Design review of a nanobody against MazF

The target was the bacterial mRNA interferase MazF, a toxin that cleaves RNA. The site combined an exposed loop, an adjoining strand and a helix bearing both charged and hydrophobic side chains.

Target sequence: MVKRGDIISAVLPGDYGKPRPVLVVQSDLFDQHPSVTVLPITSHMVDAPLFRLSLDPERTGLNRPSQVMIDKATTIARKRLVQPIGRMPEDDMLRLNRLLAVFMGIVT

Starting nanobody (VHH) sequence: QVQLVESGGGLVQVGGSLRLSCVVSGSFNPNESLGWYRQAPGKRREMVADIIPLGIILYAGSVKGRFTISRDNAKKTSYLQMNNVKPEDTGVYYCRLDAPGVYWGQGTQVTVSS

Co-folded model of the target and the binder:
Amino acid sequence: MVKRGDIISAVLPGDYGKPRPVLVVQSDLFDQHPSVTVLPITSHMVDAPLFRLSLDPERTGLNRPSQVMIDKATTIARKRLVQPIGRMPEDDMLRLNRLLAVFMGIVT
Amino acid sequence: QVQLVESGGGLVQVGGSLRLSCVVSGSFNPNESLGWYRQAPGKRREMVADIIPLGIILYAGSVKGRFTISRDNAKKTSYLQMNNVKPEDTGVYYCRLDAPGVYWGQGTQVTVSS
């Protein structure tokens, strides 16, 4: 069962069928919904701390240094999820939640 | 190359105070998260306090009201003021910088004795 905070490989629209890691950010209250909202994870590192959250591969199950793309929320069909990779540490989820709420205009 | 050096750890009595410092050498973007984590023996490293982008401050519930994080951007230094310390505050305290990549300091030991 897919849970908020899971890191899973997924096939996103426009990725030419190649799976990439995503972070599940949809509430578990909506686990029966046929779609899931995710944030892409990329190994292309940039210095943009308002839009990028750095992840430690040793704590997340990723195989290289990576960043969550806070500004690229995407909703996909659940069938596009391929294979579990790992899970966000709770402390990183705390920081993610705050930065995502800022990006979405929920807090200032 | 970014390096983080913690200082200020040591032995402190229950109810006492201690101030930790973390100096960043190398490049430092003031909007990058710079915070404090701790690890007790046999436990996972956990967040204690963090200043994240836009100056938003986060505290672990167990330290809120007792610990204060601050920083001096000109000195590239983060401070953790630990007041009213408890035995459960014992552990190795690490500074963390979220630049492109995650950087950790070497850690400084804090031991709370009765």
């Amino acid at each position: 069962m897919v849970k908020r905070g899971d890191i899973i490989s997924a096939v996103l629209p426009g990725d030419y069928g190649k799976p990439r890691p995503v972070l599940v950010v949809q509430s578990d209250l909506f686990d029966q919904h046929p779609s899931v909202t995710v944030l892409p994870i990329t190994s292309h590192m940039v210095d943009a701390p308002l839009f990028r959250l750095s992840l430690d591969p040793e704590r997340t199950g990723l195989n290289r240094p990576s960043q969550v793309m806070i500004d690229k929320a995407t909703t996909i069909a659940r069938k596009r999820l391929v294979q579990p990779i790992g899970r966000m540490p709770e402390d990183d989820m705390l920081r993610l939640n705050r930065l995502l709420a800022v990006f979405m205009g929920i807090v200032t | 190359q970014v390096q983080l050096v913690e200082s200020g750890g040591g032995l402190v009595q229950v109810g006492g105070s201690l101030r930790l410092s973390c100096v960043v050498s190398g490049s430092f973007n003031p909007n990058e998260s710079l915070g404090w984590y701790r690890q007790a023996p046999g436990k996972r490293r956990e967040m204690v306090a963090d200043i994240i982008p836009l100056g938003i401050i986060l505290y672990a519930g167990s330290v809120k009201g007792r610990f204060t994080i601050s920083r001096d951007n000109a000195k590239k230094t983060s401070y953790l003021q630990m007041n009213n310390v408890k035995p459960e505050d014992t552990g190795v305290y690490y500074c963390r910088l979220d630049a492109p990549g995650v950087y950790w300091g070497q850690g400084t030991q804090v031991t709370v004795s009765s």

All structures were computed, so every effect on binding is a prediction rather than a measurement. Residues are numbered sequentially along each chain, not by an antibody scheme.

In the starting model, the binder's CDR1 met target loop residues Asp47 and Pro49, and CDR3 ran along target Ser54, Leu55 and Asp56. CDR2 covered the helix around target Arg95 and Leu99, while the framework reached target Asp91.

The first variant carried Ile57Lys in CDR2, and predicted binding improved. Neither isoleucine nor lysine touched the target consistently, so the contacts did not explain the gain. Lys57 entered the parent sequence, the best design so far and the basis for each new variant.

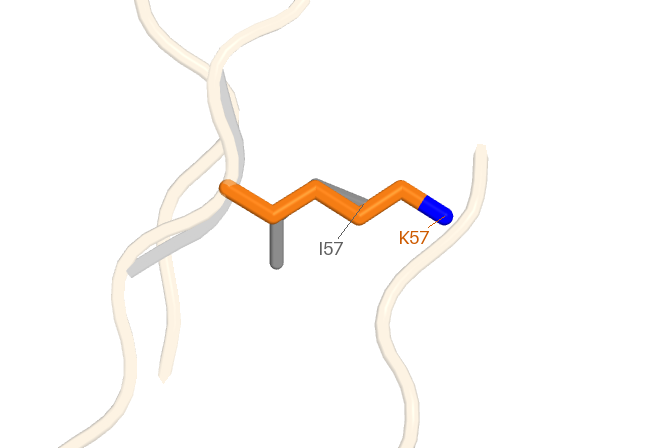
Ile57Lys, with the old side chain in gray and the new in orange; target residues, blue in close-ups, are too distant to appear here. Throughout, dashed lines are the polar contacts of just the one model drawn; a bond that most other predictions lack is treated as absent in the text.

Val102Pro in CDR3 was predicted to be strongly affinity-reducing. Valine had rested against target Ser54, Leu55 and Asp56, whereas the proline variant could not be placed reliably on the target. Proline restricts the backbone and lacks an amide hydrogen, which may have suited this stretch poorly. Valine stayed.

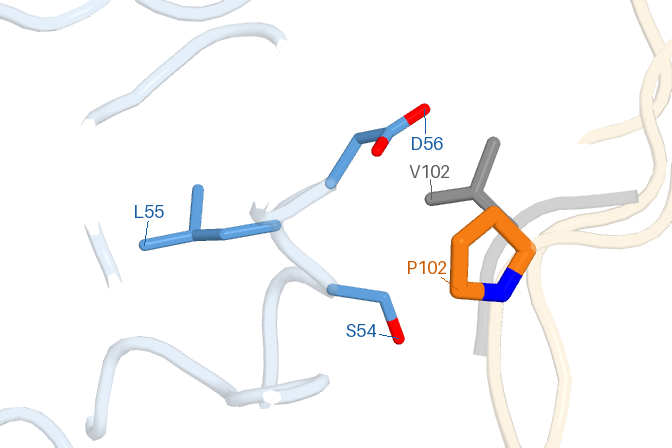
Val102Pro beside target Ser54, Leu55 and Asp56.

Checked in silico, Pro100Ile in CDR3 looked like a major downgrade. Proline had lain against target Val46 and Asp47; isoleucine instead touched Met45 and made a backbone hydrogen bond to Ser54. Binder Asp98 meanwhile lost its hydrogen bonds and packing with Ser54. Proline, which was kept, probably helped to shape the loop for its neighbors.

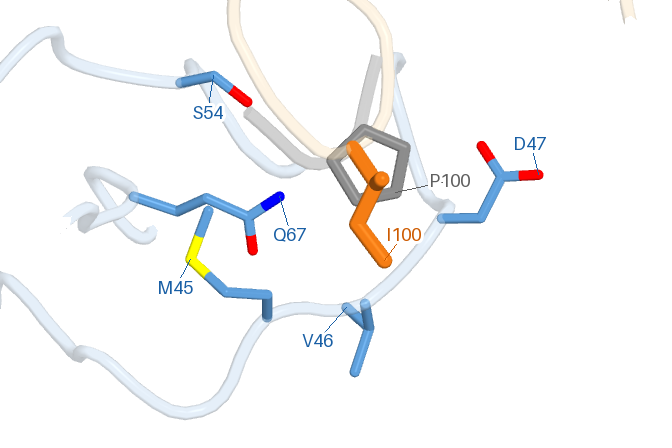
Pro100Ile with target Met45, Val46, Asp47, Ser54 and Gln67.

Asp98Lys was introduced in CDR3, and the predicted outcome was a steep decline in binding. In the parent sequence, aspartate hydrogen-bonded to both the backbone and side chain of target Ser54. The lysine variant gave no dependable binding arrangement and was dropped. Lysine cannot accept hydrogen bonds through its charged side chain, and may also have been repelled by nearby target Arg95.

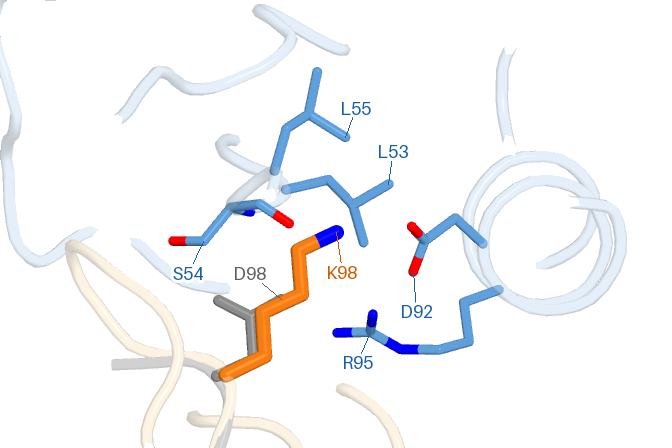
Asp98Lys overlaid on the parent pose, with target Leu53, Ser54, Leu55, Asp92 and Arg95.

The prediction for Arg96His in CDR3 was a large loss of affinity. Arginine had formed a salt bridge with target Asp92, despite lying near the like charges of target Arg59 and Arg95. With the shorter, mostly neutral histidine, the model of the complex was too uncertain to show what replaced that contact. Arginine remained.

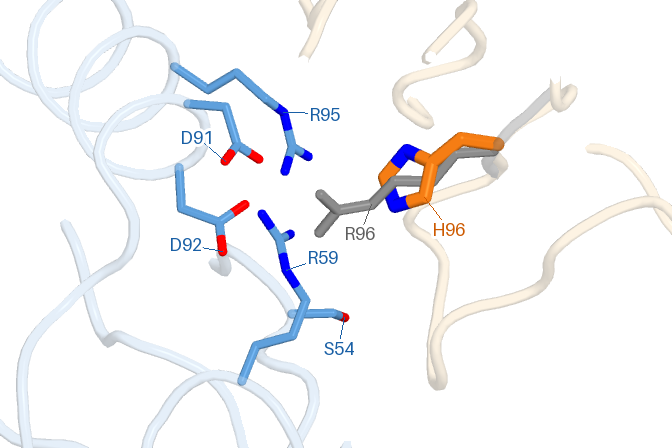
Arg96His superimposed on the parent pose, near target Arg59, Asp91, Asp92 and Arg95.

In the model, Pro53Ser in CDR2 came out as a much poorer binder and was set aside. Proline had nestled among target Pro49, Leu50 and Leu99. Serine still touched Leu50 and hydrogen-bonded to the Pro49 backbone, but gave up the other packing. Binder Asp98 and Gly101 also lost their hydrogen bonds to target Ser54, although binder Trp104 gained one to Asp56. The hydrophobic patch seemed to prefer a rigid, nonpolar ring.

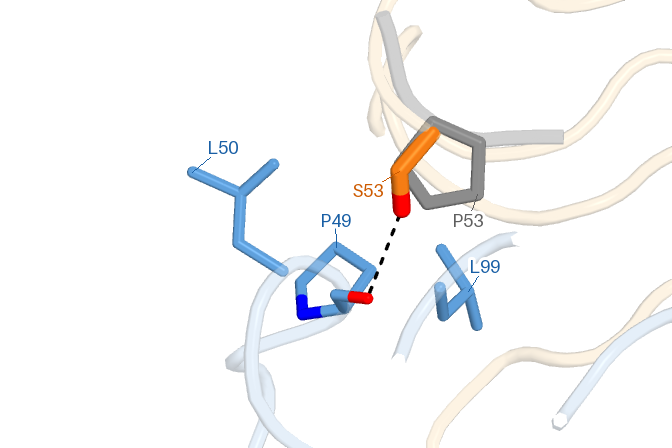
Pro53Ser among target Pro49, Leu50 and Leu99.

With Ile52Ala in CDR2, predicted binding declined. Isoleucine had leaned on target Arg95, Arg98 and Leu99, while alanine made no lasting contact. A methyl group was probably too short to reach the leucine and the aliphatic stems of the arginines. Isoleucine was retained.

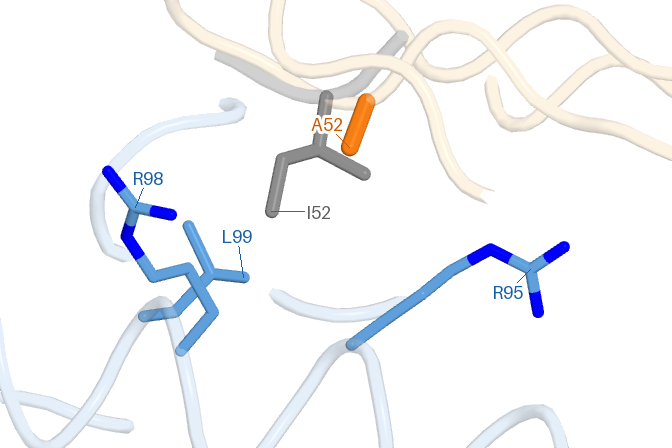
Ile52Ala facing target Arg95, Arg98 and Leu99.

Glu32His in CDR1 was computed to be affinity-enhancing. Glutamate had put a negative charge next to target Asp47; histidine hydrogen-bonded to that residue and preserved the packing against Pro49. Elsewhere, binder Asn29 lost its hydrogen bond to Asp47, and binder Trp104 gained one to target Asp56. Exchanging repulsion for a hydrogen bond was the likely benefit, and His32 joined the parent sequence.

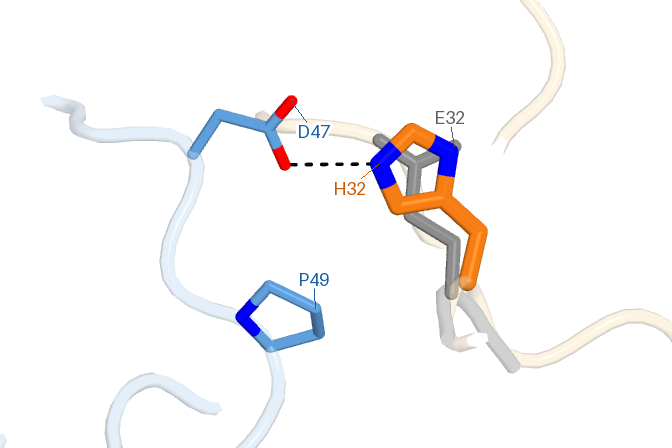
Glu32His next to target Asp47 and Pro49.

Evaluated computationally, Val102His looked like an upgrade. Histidine kept valine's packing along target Ser54, Leu55 and Asp56, and added hydrogen bonds to the Ser54 backbone and to Asp56. These apparently outweighed losses at the helix, where binder Ile52 and Ile56 parted from target Arg98 and binder Arg96 lost its salt bridge to Asp92. His102 was carried forward.

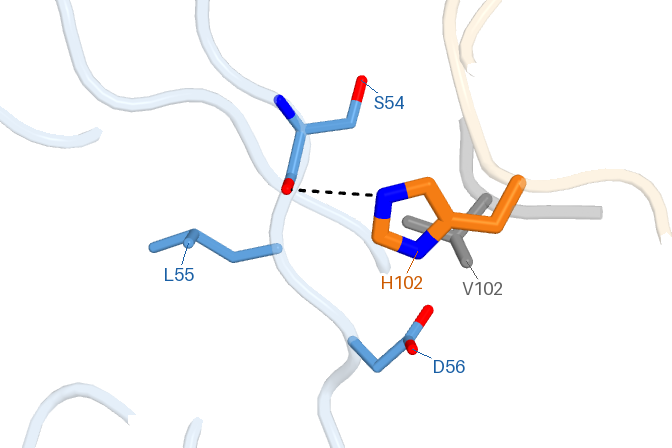
Val102His alongside target Ser54, Leu55 and Asp56.

The substitution His102Pro led to a fall in predicted binding and was not adopted. Proline touched only target Asp56, with none of histidine's hydrogen bonds. Contacts at the helix also shifted: among other changes, binder Tyr37 lost its hydrogen bonds to target Asp91 and Arg95, while packing against target Arg98 returned. Proline had thus fared worse than both valine and histidine here, consistent with a poor backbone fit.

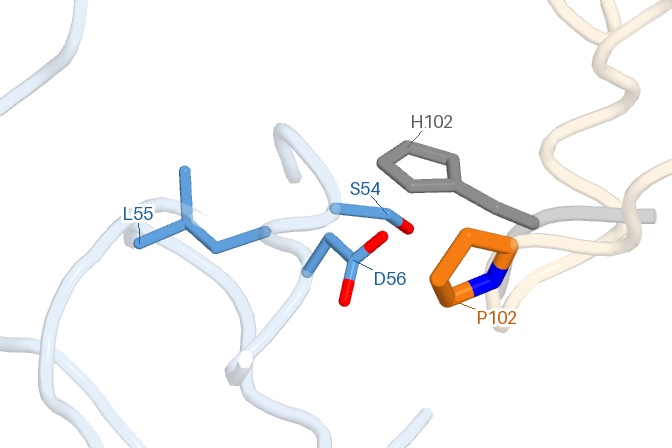
His102Pro with target Ser54, Leu55 and Asp56.

Gly101Tyr in CDR3 was predicted to be roughly affinity-neutral. Glycine's backbone hydrogen bond to target Ser54 gave way to tyrosine packing against target Met45 and Pro65. Binder Asp98 lost part of its contact with Ser54, while binder Pro100 gained a backbone hydrogen bond there. Gains and losses may have canceled, and the parent sequence kept glycine.

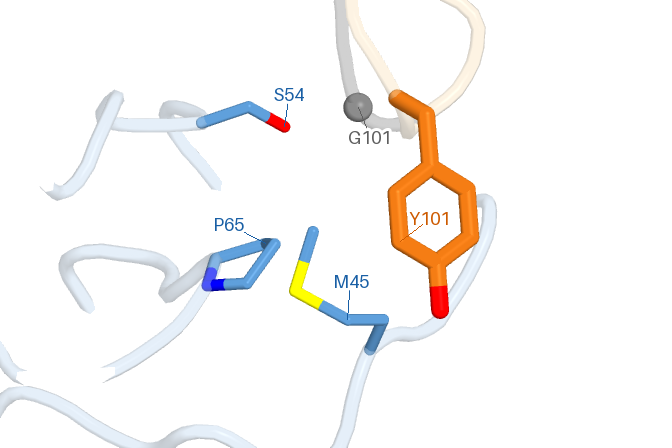
Gly101Tyr near target Met45, Ser54 and Pro65.

When modeled, Leu58Trp in CDR2 appeared to be a severe downgrade. Leucine had spanned target Leu94, Arg95 and Arg98, and tryptophan no longer touched Arg95. Binder Asp98 and Pro100 also lost packing against target Ser54 and Val46, respectively. The bulky ring may have shifted the binder, at a cost that new salt bridges from binder Arg96 to target Asp91 and Asp92 did not repay. Leucine stayed.

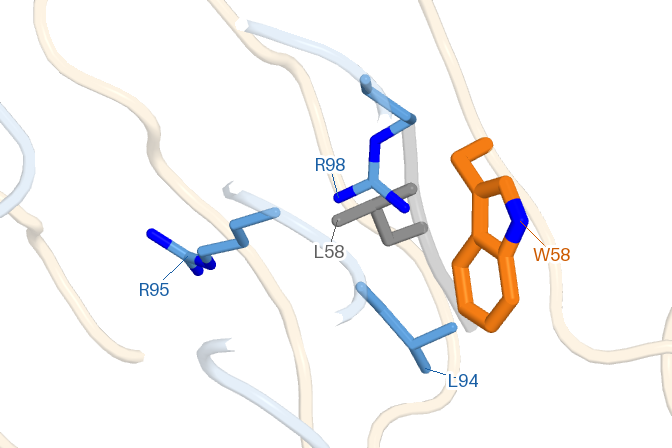
Leu58Trp against target Leu94, Arg95 and Arg98.

Another variant carried Asp98Gly, and predicted binding dropped sharply. Glycine removed the side chain that had hydrogen-bonded to target Ser54, and no trustworthy complex emerged. Since no positive charge was added, losing the aspartate seemed costly in itself, perhaps compounded by a looser loop. The variant was discarded.

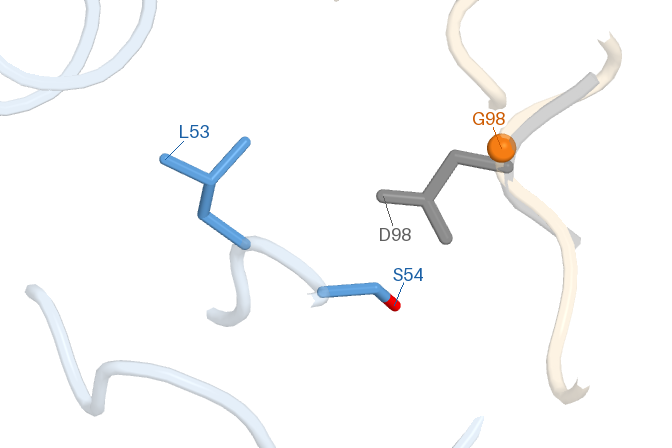
Asp98Gly placed on the parent pose, beside target Leu53 and Ser54.

Asn31Ser in CDR1 left computed affinity about the same. Both side chains touched target Pro49, suggesting that either small polar residue could serve. The parent sequence retained asparagine.

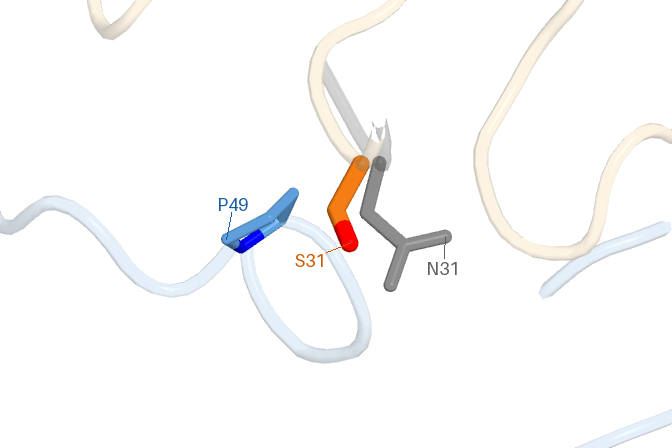
Asn31Ser beside target Pro49.

Tested in silico, Asp98Arg looked like a far weaker binder and was rejected. The carboxylate that had engaged target Ser54 was gone, and the variant's position on the target was unresolved. As with lysine, a long cation was probably a poor match for the hydrogen-bond donors of Ser54 and the charge of target Arg95.

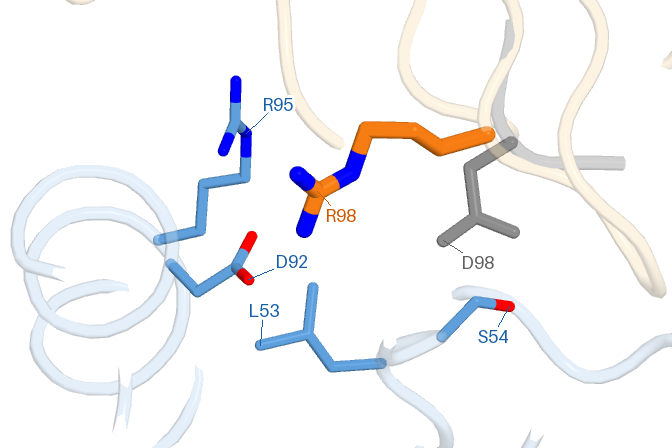
Asp98Arg overlaid on the parent pose, with target Leu53, Ser54, Asp92 and Arg95.

When Arg96Lys was made, the expected outcome for binding was a decline. Both residues sat near target Arg59 and Arg95, and the parent sequence already lacked the Asp92 salt bridge, so the contacts offered no explanation. Together with the histidine result, this suggested that arginine supplied something beyond positive charge, and it was kept.

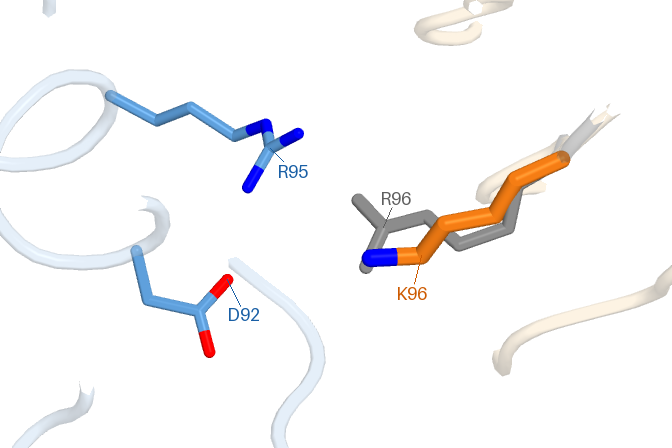
Arg96Lys near target Asp92 and Arg95.

Asp98Leu was modeled as affinity-reducing and was not retained. Leucine still touched target Ser54 but lacked aspartate's hydrogen bonds. Binder Gly101 lost its backbone bond to Ser54, while binder Pro100 gained one and left target Val46. Packing alone apparently could not replace the polar contacts.

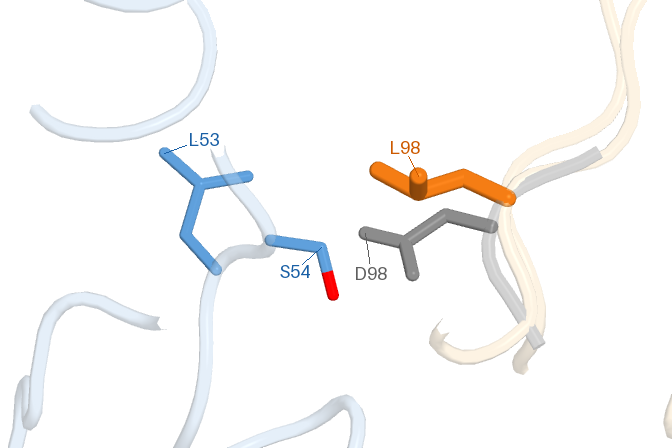
Asp98Leu with target Leu53 and Ser54.

The best design overall was Glu32His/Ile57Lys/Val102His. It was predicted to bind far better than the starting nanobody, and its interface was modeled with confidence.

Final sequence: QVQLVESGGGLVQVGGSLRLSCVVSGSFNPNHSLGWYRQAPGKRREMVADIIPLGIKLYAGSVKGRFTISRDNAKKTSYLQMNNVKPEDTGVYYCRLDAPGHYWGQGTQVTVSS

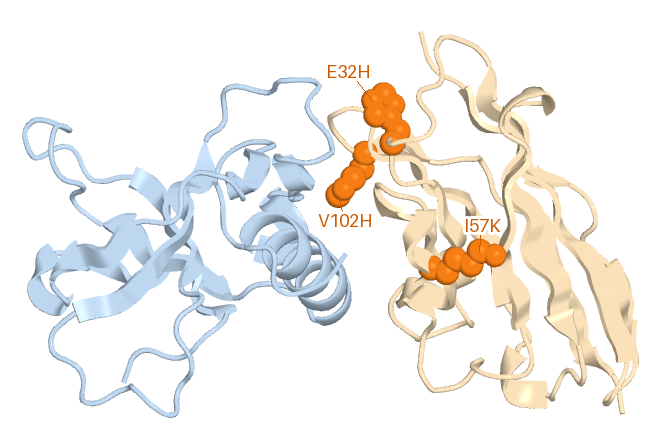
The final complex, with MazF in pale blue, the nanobody in pale orange and the Glu32His/Ile57Lys/Val102His side chains as orange spheres.

The predictions favored a binder that hydrogen-bonded to the target around Ser54 and Asp56, using aspartate at binder position 98 and histidine at 102. At the target loop, they preferred histidine over glutamate at binder position 32, opposite Asp47, and prolines at 53 and 100 for packing against Pro49 and Val46. On the helix around target Arg95, they favored medium-sized aliphatic side chains at binder positions 52 and 58. Binder Arg96 and Lys57 were also preferred, for unclear reasons. Binder Tyr37 and Asp50 made polar contacts with the helix but were never varied, while positions 31 and 101 each tolerated the substitution tried.

The predictions argued against replacing binder Asp98, especially with a cation or glycine, and against proline at 102, serine at 53, isoleucine at 100, histidine or lysine at 96, truncation at 52 and a bulky aromatic at 58.